Mutating a nanobody against a bacterial periplasmic beta-glucosidase

The target was a bacterial periplasmic beta-glucosidase, possibly a single domain of it: MSYTQFKFGNLRLEKSRIKTGGTTRVKVDVTNKGTRAGDEIVQLYIRDKVSSVTRPVKELKGFKRVSLKPKETKTVILDIGKEQLAFHNIDYKYVVEPGEFDIMVGNSSRDEDLLKTTLTVN

The starting nanobody, numbered sequentially rather than by an antibody scheme, was: QVQLVESGGGLVQPRGSLRLSCAASGFTSSIIFMSWYRQAPGKEREMVSTIHIANGLTNYSDSVKGRFTISRDNAKNTVYLHMNSLKPEDTAVYYCNAHMEGGRPWGQGTQVTVSS

Predicted starting complex, target first:
């Protein structure tokens, strides 16, 4: 129930460069700007910037619910690994391929509601 | 008006199983997430599991991981909670909640009692 306003800031990756078998975590600070306690669903979207298939589209790859008292800030952490980065390639193998990925975090799928950073997979 | 109707609660033996259903109707905008919450006597309501309706991604509280499974049937606008290996501490009223643009409606709840 969103009777309060949440502010997302300080989006960062634990590692901004990983190998195809690697993992990282994305961190975001969420602040309840209002006077009421509330819950937020923190959503992780990922987009492969250079895809071997059609136009890249962001996809929801993870989420967490966070509860915040008025004026409280918490750091929310979401994992990024094979489950978040892999896709079926043209040979129908489920793999993580080298490339750059937009890592986007916010409270909706709309671009204006998402903070963005780049993950490089080598 | 959005309505969420839970069903499937009841009395069950320890290590037993139940399936809860939450049927959604009357919505004009898409439901983005559906969640199960539960509230035991004297405790605060807690999240049990959440599913993203469009793509099926799920999340579970630590207390139910490996025992409960959330699933969806989008054709019926229904979400299920499959509860296995039930314990007396799972005794609670279970509530369905929808996350949608324009609201966060709740169901009326269904009682689950695991006898000791």
């Amino acid at each position: 129930m969103s009777y309060t306003q949440f502010k997302f800031g300080n989006l960062r990756l634990e590692k901004s460069r990983i190998k195809t078998g690697g993992t990282t975590r994305v961190k975001v600070d969420v602040t309840n700007k209002g006077t009421r306690a509330g819950d937020e669903i923190v959503q992780l979207y990922i987009r492969d910037k250079v895809s071997s298939v059609t136009r890249p589209v962001k996809e929801l790859k993870g989420f967490k619910r966070v509860s915040l008292k008025p004026k409280e800030t918490k750091t929310v952490i979401l994992d990024i690994g094979k489950e978040q980065l892999a896709f079926h390639n043209i040979d129908y193998k489920y793999v993580v391929e080298p490339g750059e990925f937009d890592i986007m975090v916010g409270n909706s799928s709309r671009d204006e509601d998402l903070l963005k950073t780049t993950l490089t997979v080598n | 008006q959005v309505q969420l109707v839970e069903s499937g609660g009841g009395l069950v033996q320890p290590r037993g199983s139940l399936r809860l259903s939450c049927a959604a109707s009357g919505f004009t905008s898409s439901i983005i997430f559906m969640s199960w919450y539960r509230q035991a006597p004297g405790k605060e309501r807690e999240m049990v599991s959440t599913i993203h309706i469009a793509n099926g991604l799920t999340n579970y509280s630590d207390s139910v991981k490996g025992r409960f499974t959330i699933s969806r049937d989008n054709a019926k606008n229904t979400v299920y909670l499959h509860m296995n290996s039930l314990k007396p501490e799972d005794t609670a009223v279970y509530y369905c909640n929808a996350h949608m643009e324009g609201g966060r409606p709740w169901g009326q709840g269904t009682q689950v009692t695991v006898s000791s």

All structures and binding effects described here were computed, not measured.

The first mutant was H52V+N97H. In the starting design, which served as the initial baseline, His52 of CDR2 rested against the target's Leu60, while Asn97 of CDR3 had no consistent partner. The mutant ranked far lower. It could not be placed reliably on the target, so its new contacts were unknown. Valine may have been too short to reach Leu60, or histidine too bulky at 97, but the effects could not be separated.

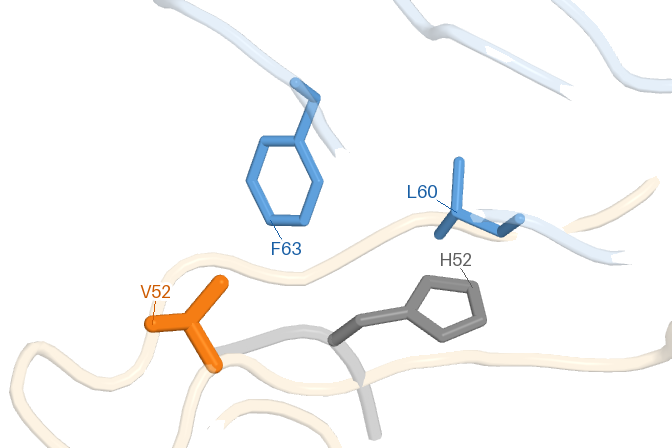
H52V is shown with the old side chain in gray, the new one in orange, and target residues Leu60 and Phe63 in blue. These views use one predicted model apiece and draw its polar contacts as dashes; some don't hold up in repeat predictions, and the text doesn't count them.

R104V replaced a CDR3 arginine that only grazed the target's Met1. The ranking was essentially unchanged, and the baseline was kept. Valine made the same faint contact, suggesting that the arginine's charge and reach contributed little.

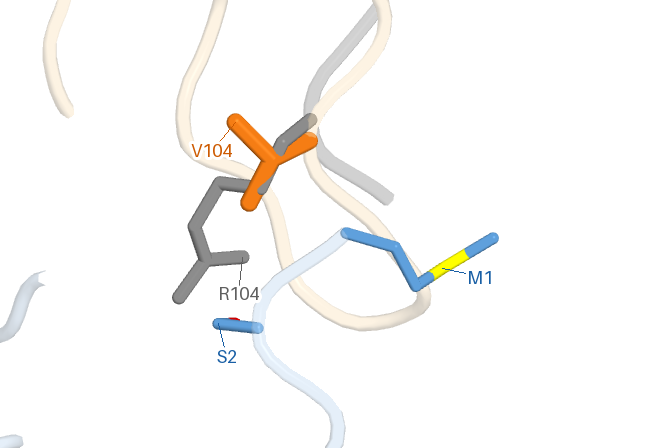
R104V is shown near target residues Met1 and Ser2.

F33M changed a CDR1 phenylalanine that nestled among the target's Ile41, Gln43, Leu60 and Phe63. The result was a large predicted loss, with no dependable binding pose. Methionine is hydrophobic too, but its flexible chain probably could not stand in for a broad, rigid ring on this mostly nonpolar patch.

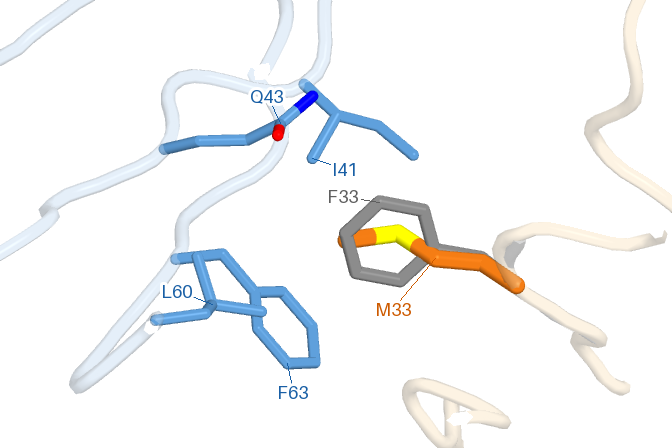
F33M is overlaid on the baseline pose, with target residues Ile41, Gln43, Leu60 and Phe63.

S35Q lengthened a CDR1 residue that hydrogen-bonded to the target's Arg65. This mutant ranked far below the baseline, and its placement was uncertain. Glutamine can also accept a hydrogen bond, so the likely difficulty was fitting a longer side chain into the serine's space.

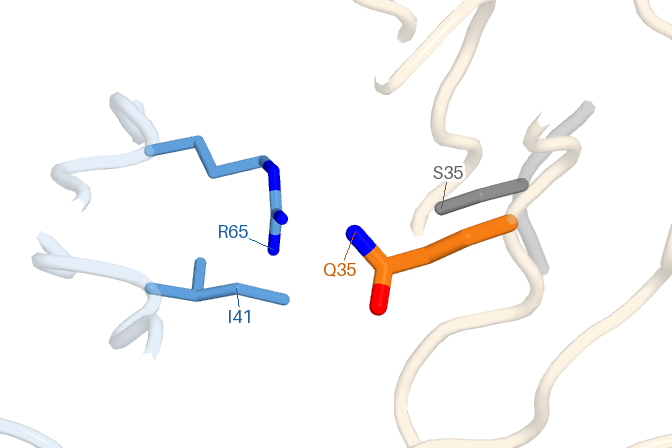
S35Q is shown with target residues Ile41 and Arg65.

F33L+S35D altered both the ring lying on the target's hydrophobic patch and the serine bonded to its Arg65. Together they gave a large predicted loss, and no convincing complex emerged. An aspartate near an arginine can look attractive, but a salt bridge needs suitable geometry to repay the cost of shedding water. Leucine also offers less flat surface than phenylalanine, so either mutation could have been responsible.

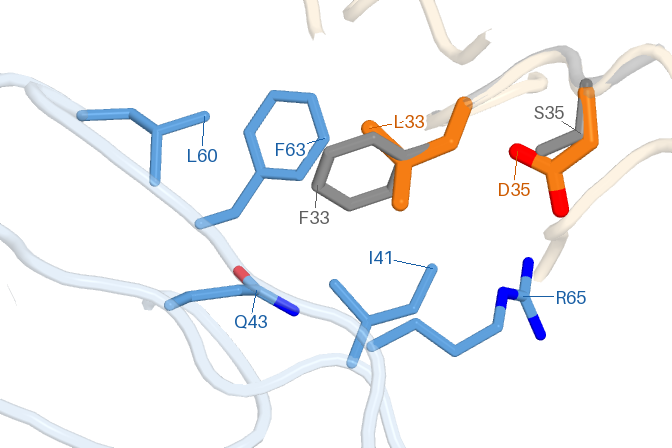
F33L+S35D is overlaid on the baseline pose, with target residues Ile41, Gln43, Leu60, Phe63 and Arg65.

T50I+R104I put isoleucine in place of CDR2's Thr50, which lay against the target's Phe63, and of Arg104, which brushed its Met1. The pair ranked about level with the baseline and was not adopted. Ile50 reached the target's Ile41 as well as Phe63, the nanobody's His52 picked up a contact with Phe63, and Ile104 still only skimmed Met1. The added packing brought no net advantage, for reasons the contacts did not reveal.

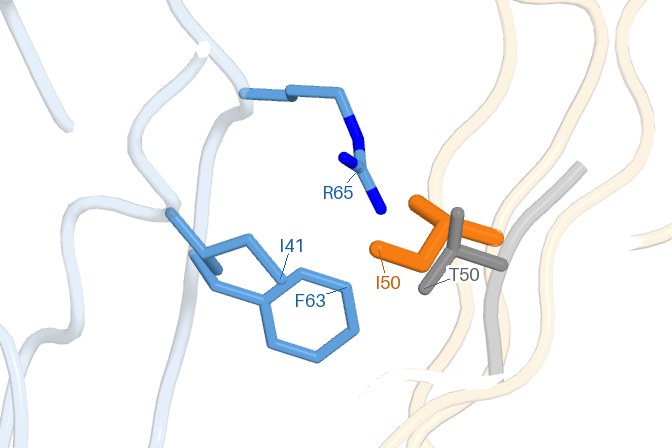
T50I is shown with target residues Ile41, Phe63 and Arg65.

F33I+S35P exchanged the ring on the hydrophobic patch for a branched side chain, and the serine facing the target's Arg65 for proline. It ranked far lower and had no trustworthy pose. Proline lacks the hydroxyl and can distort a beta strand, while isoleucine cannot reproduce an aromatic face. Either or both may have done the damage.

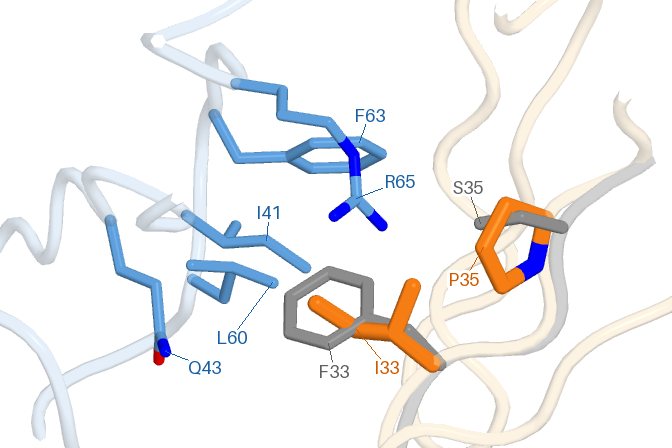
F33I+S35P is overlaid on the baseline pose, with target residues Ile41, Gln43, Leu60, Phe63 and Arg65.

E101W replaced the CDR3 glutamate that formed a salt bridge with Arg110 in a target loop. A predicted loss followed, and the tryptophan's contacts could not be assigned with confidence. A large neutral ring was probably a poor substitute for a negative charge opposite the arginine.

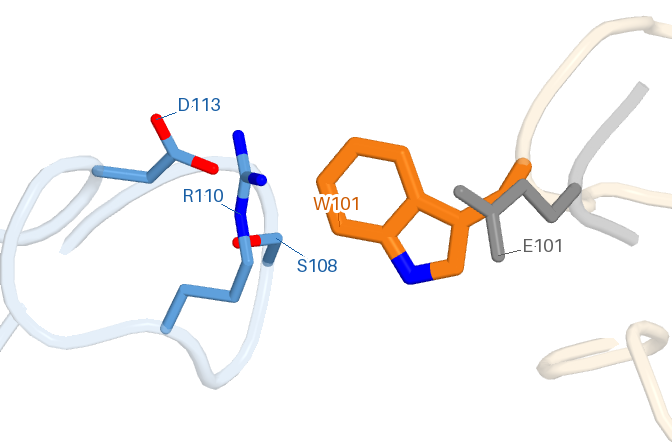
E101W is shown with target residues Ser108, Arg110 and Asp113.

S35R put arginine where the serine had bonded to the target's Arg65. The predicted loss was large, and the binding mode was unresolved. Crowding was a plausible cause, as with glutamine, perhaps compounded by repulsion between neighboring positive charges.

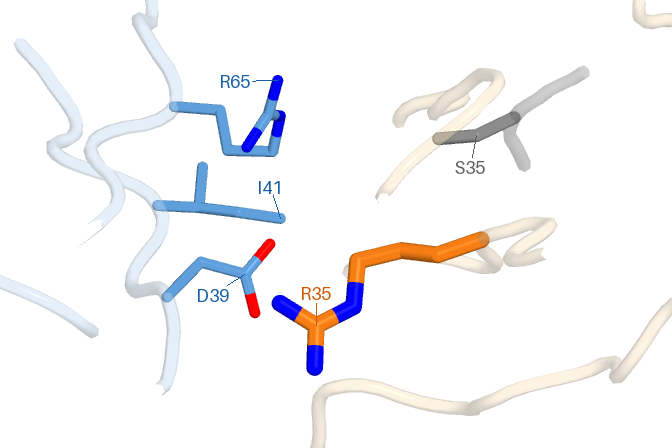
S35R is shown with target residues Asp39, Ile41 and Arg65.

R104G removed the CDR3 side chain that made glancing contact with the target's Met1. The mutant ranked higher and became the baseline. Gly104 only brushed the target's Met1 and Tyr3, so direct contacts did not explain the gain. Valine and isoleucine had also removed the charge without evident benefit, which suggested that glycine's small size or backbone freedom let the loop settle more comfortably.

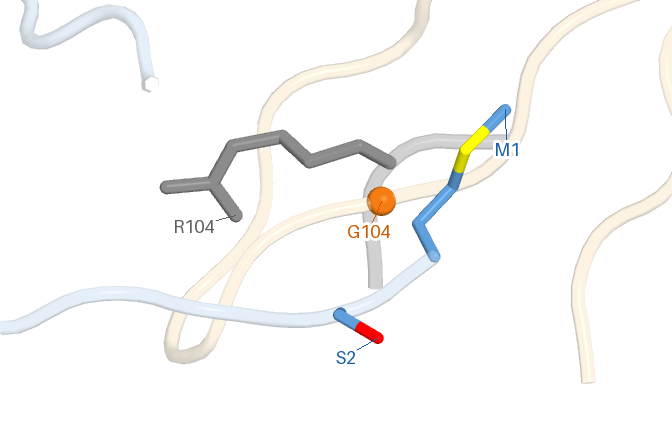
R104G is shown near target residues Met1 and Ser2.

H99Y, made on the R104G baseline, changed a CDR3 histidine that leaned on the target's Ile41. It produced a predicted gain and was carried forward. Tyr99 kept the Ile41 contact, lay against the target's Glu40, and hydrogen-bonded to Glu40 and to the backbone of the target's Asn107. The longer side chain apparently preserved ring packing while delivering a hydroxyl to polar groups that histidine had not engaged.

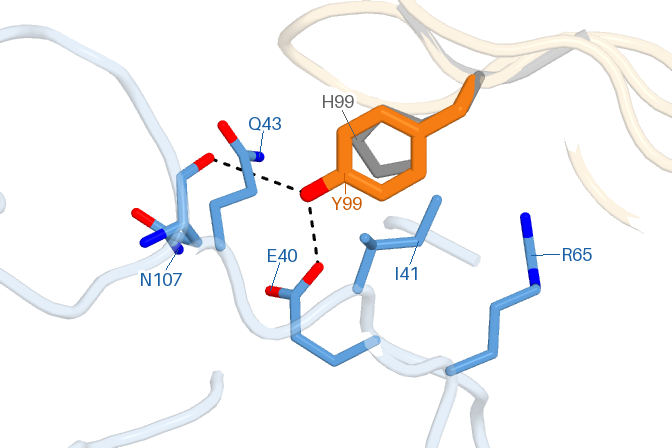
H99Y is shown with target residues Glu40, Ile41, Gln43, Arg65 and Asn107.

S35H+E101D changed the serine bonded to the target's Arg65 and the glutamate paired with its Arg110. It ranked far below the new baseline, with no well-defined pose. Aspartate kept the charge but may have fallen short of Arg110. The earlier results with larger residues at 35 made histidine a suspect as well, though neither mutation was tested alone.

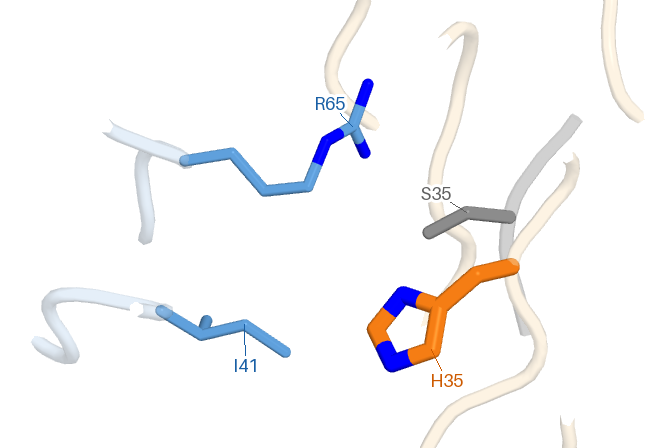
S35H is shown with target residues Ile41 and Arg65.

L57Q introduced an amide in place of a CDR2 leucine that lay across the target's Leu60, Lys61 and Phe63. This was a predicted loss. Gln57 still met Phe63 and formed a hydrogen bond to the Leu60 backbone, but it no longer packed against Leu60 or Lys61. The new bond was seemingly worth less than the nonpolar contact it replaced.

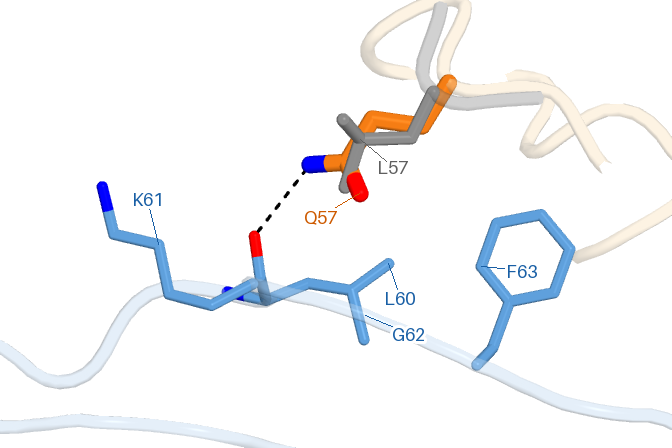
L57Q is shown with target residues Leu60, Lys61, Gly62 and Phe63.

Y99F removed just the hydroxyl from the tyrosine that engaged the target's Glu40, Ile41 and Asn107 backbone. The mutant ranked lower, so Tyr99 stayed. Phe99 retained only the packing against Ile41, and the nanobody's Phe33 lost touch with the target's Leu60. This close comparison supported the idea that tyrosine's advantage came from its hydrogen-bonding tip.

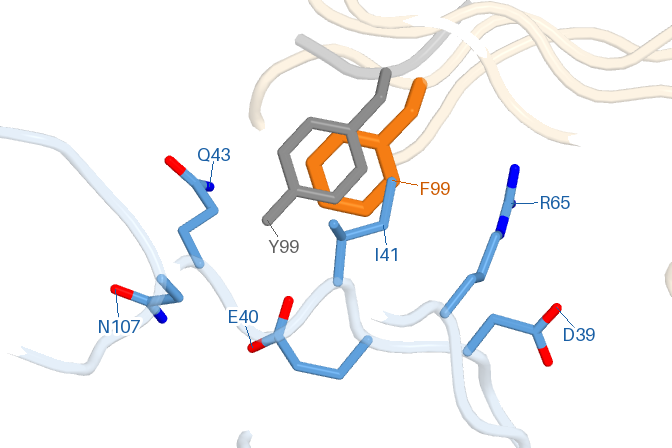
Y99F is shown with target residues Asp39, Glu40, Ile41, Gln43, Arg65 and Asn107.

S35I swapped the serine bonded to the target's Arg65 for a branched hydrophobic residue. The outcome was a large predicted loss. Ile35 lacked the hydrogen bond and scarcely reached the target's Ile41, the nanobody shifted position, and its Tyr99 stopped packing against the target's Glu40. Polar, charged and nonpolar replacements at 35 had now each lost on their own, consistent with a tight site suited to a small hydroxyl-bearing residue.

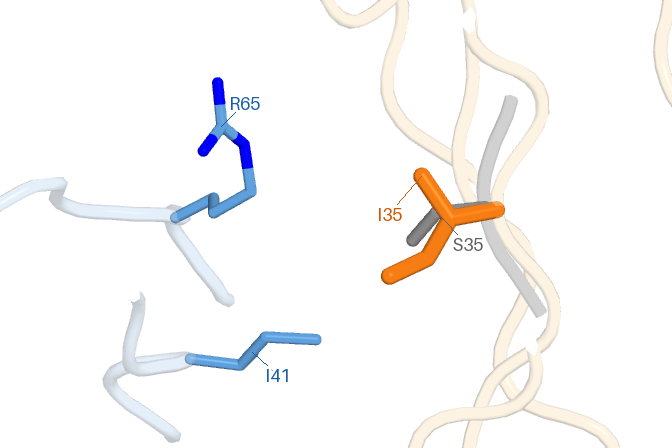
S35I is shown with target residues Ile41 and Arg65.

N59H+N97T replaced two asparagines. Asn59 in CDR2 sat against the target's Phe63 and hydrogen-bonded to its backbone, while Asn97 in CDR3 by now lightly touched the target's Met1 and Arg65. The pair ranked higher, and both mutations entered the baseline. His59 stretched along the target's Phe63, Lys64 and Arg65, with its hydrogen bond going to the Arg65 backbone instead. Thr97 merely grazed Arg65, and the nanobody's Tyr99 gave up its packing against Glu40 but kept the hydrogen bond. The histidine ring's wider coverage of the strand was a plausible source of the gain, but no mutant separated it from N97T.

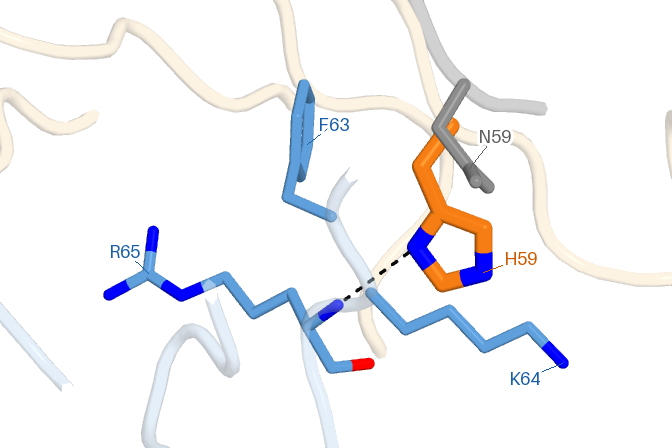
N59H is shown with target residues Phe63, Lys64 and Arg65.

L57Y placed an aromatic ring where leucine spanned the target's Leu60, Lys61 and Phe63. It ranked far lower than the baseline. Tyr57 packed only against Lys61, and the nanobody's His59 no longer lay against the target's Arg65. Like glutamine, tyrosine seemed unable to match leucine's compact nonpolar fit, and its bulk may also have disturbed its neighbor.

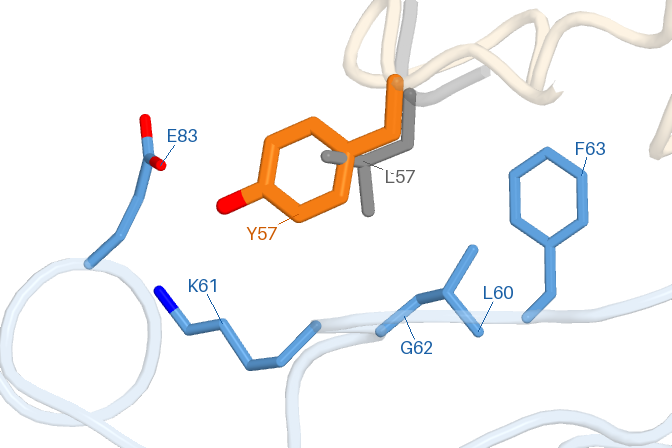
L57Y is shown with target residues Leu60, Lys61, Gly62, Phe63 and Glu83.

The best design overall carried N59H+N97T+H99Y+R104G. It ranked far higher than the starting nanobody and had a confidently predicted interface. Its sequence was: QVQLVESGGGLVQPRGSLRLSCAASGFTSSIIFMSWYRQAPGKEREMVSTIHIANGLTHYSDSVKGRFTISRDNAKNTVYLHMNSLKPEDTAVYYCTAYMEGGGPWGQGTQVTVSS

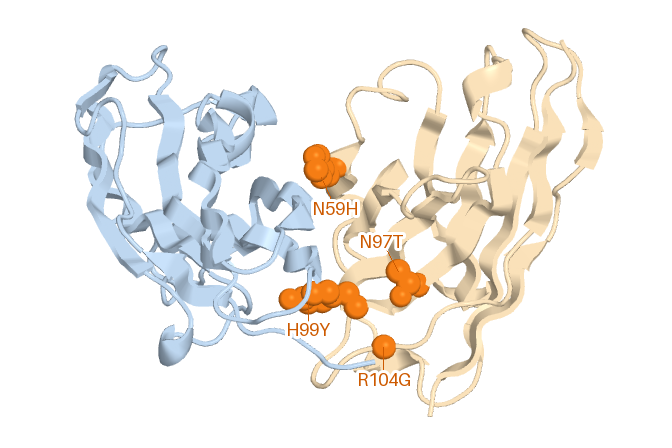
The final complex is shown with the target in pale blue, the nanobody in pale orange, and the side chains that differ from the start as orange spheres.

The predictions favored a binder that covered the target's strand surface around Ile41, Leu60 and Phe63 with closely fitting nonpolar side chains: phenylalanine at 33 and leucine at 57, supported by Thr50 and His52, with Asn55 bonding to the Leu60 backbone. At the target's Arg65 they favored a small serine at 35. The framework contributed there too, with Tyr37 hydrogen-bonding to the target's Asp39 and Arg65 and Met47 resting on Arg65, although neither was varied.

Around that core, the predictions preferred tyrosine at 99 to reach the target's Glu40 and Asn107 backbone, glutamate at 101 opposite its Arg110, histidine at 59 together with threonine at 97, and glycine at 104. They argued against enlarging Ser35, giving up the ring at 33, putting a polar or bulky aromatic residue at 57, removing the hydroxyl at 99, or trading the charge at 101 for bulk.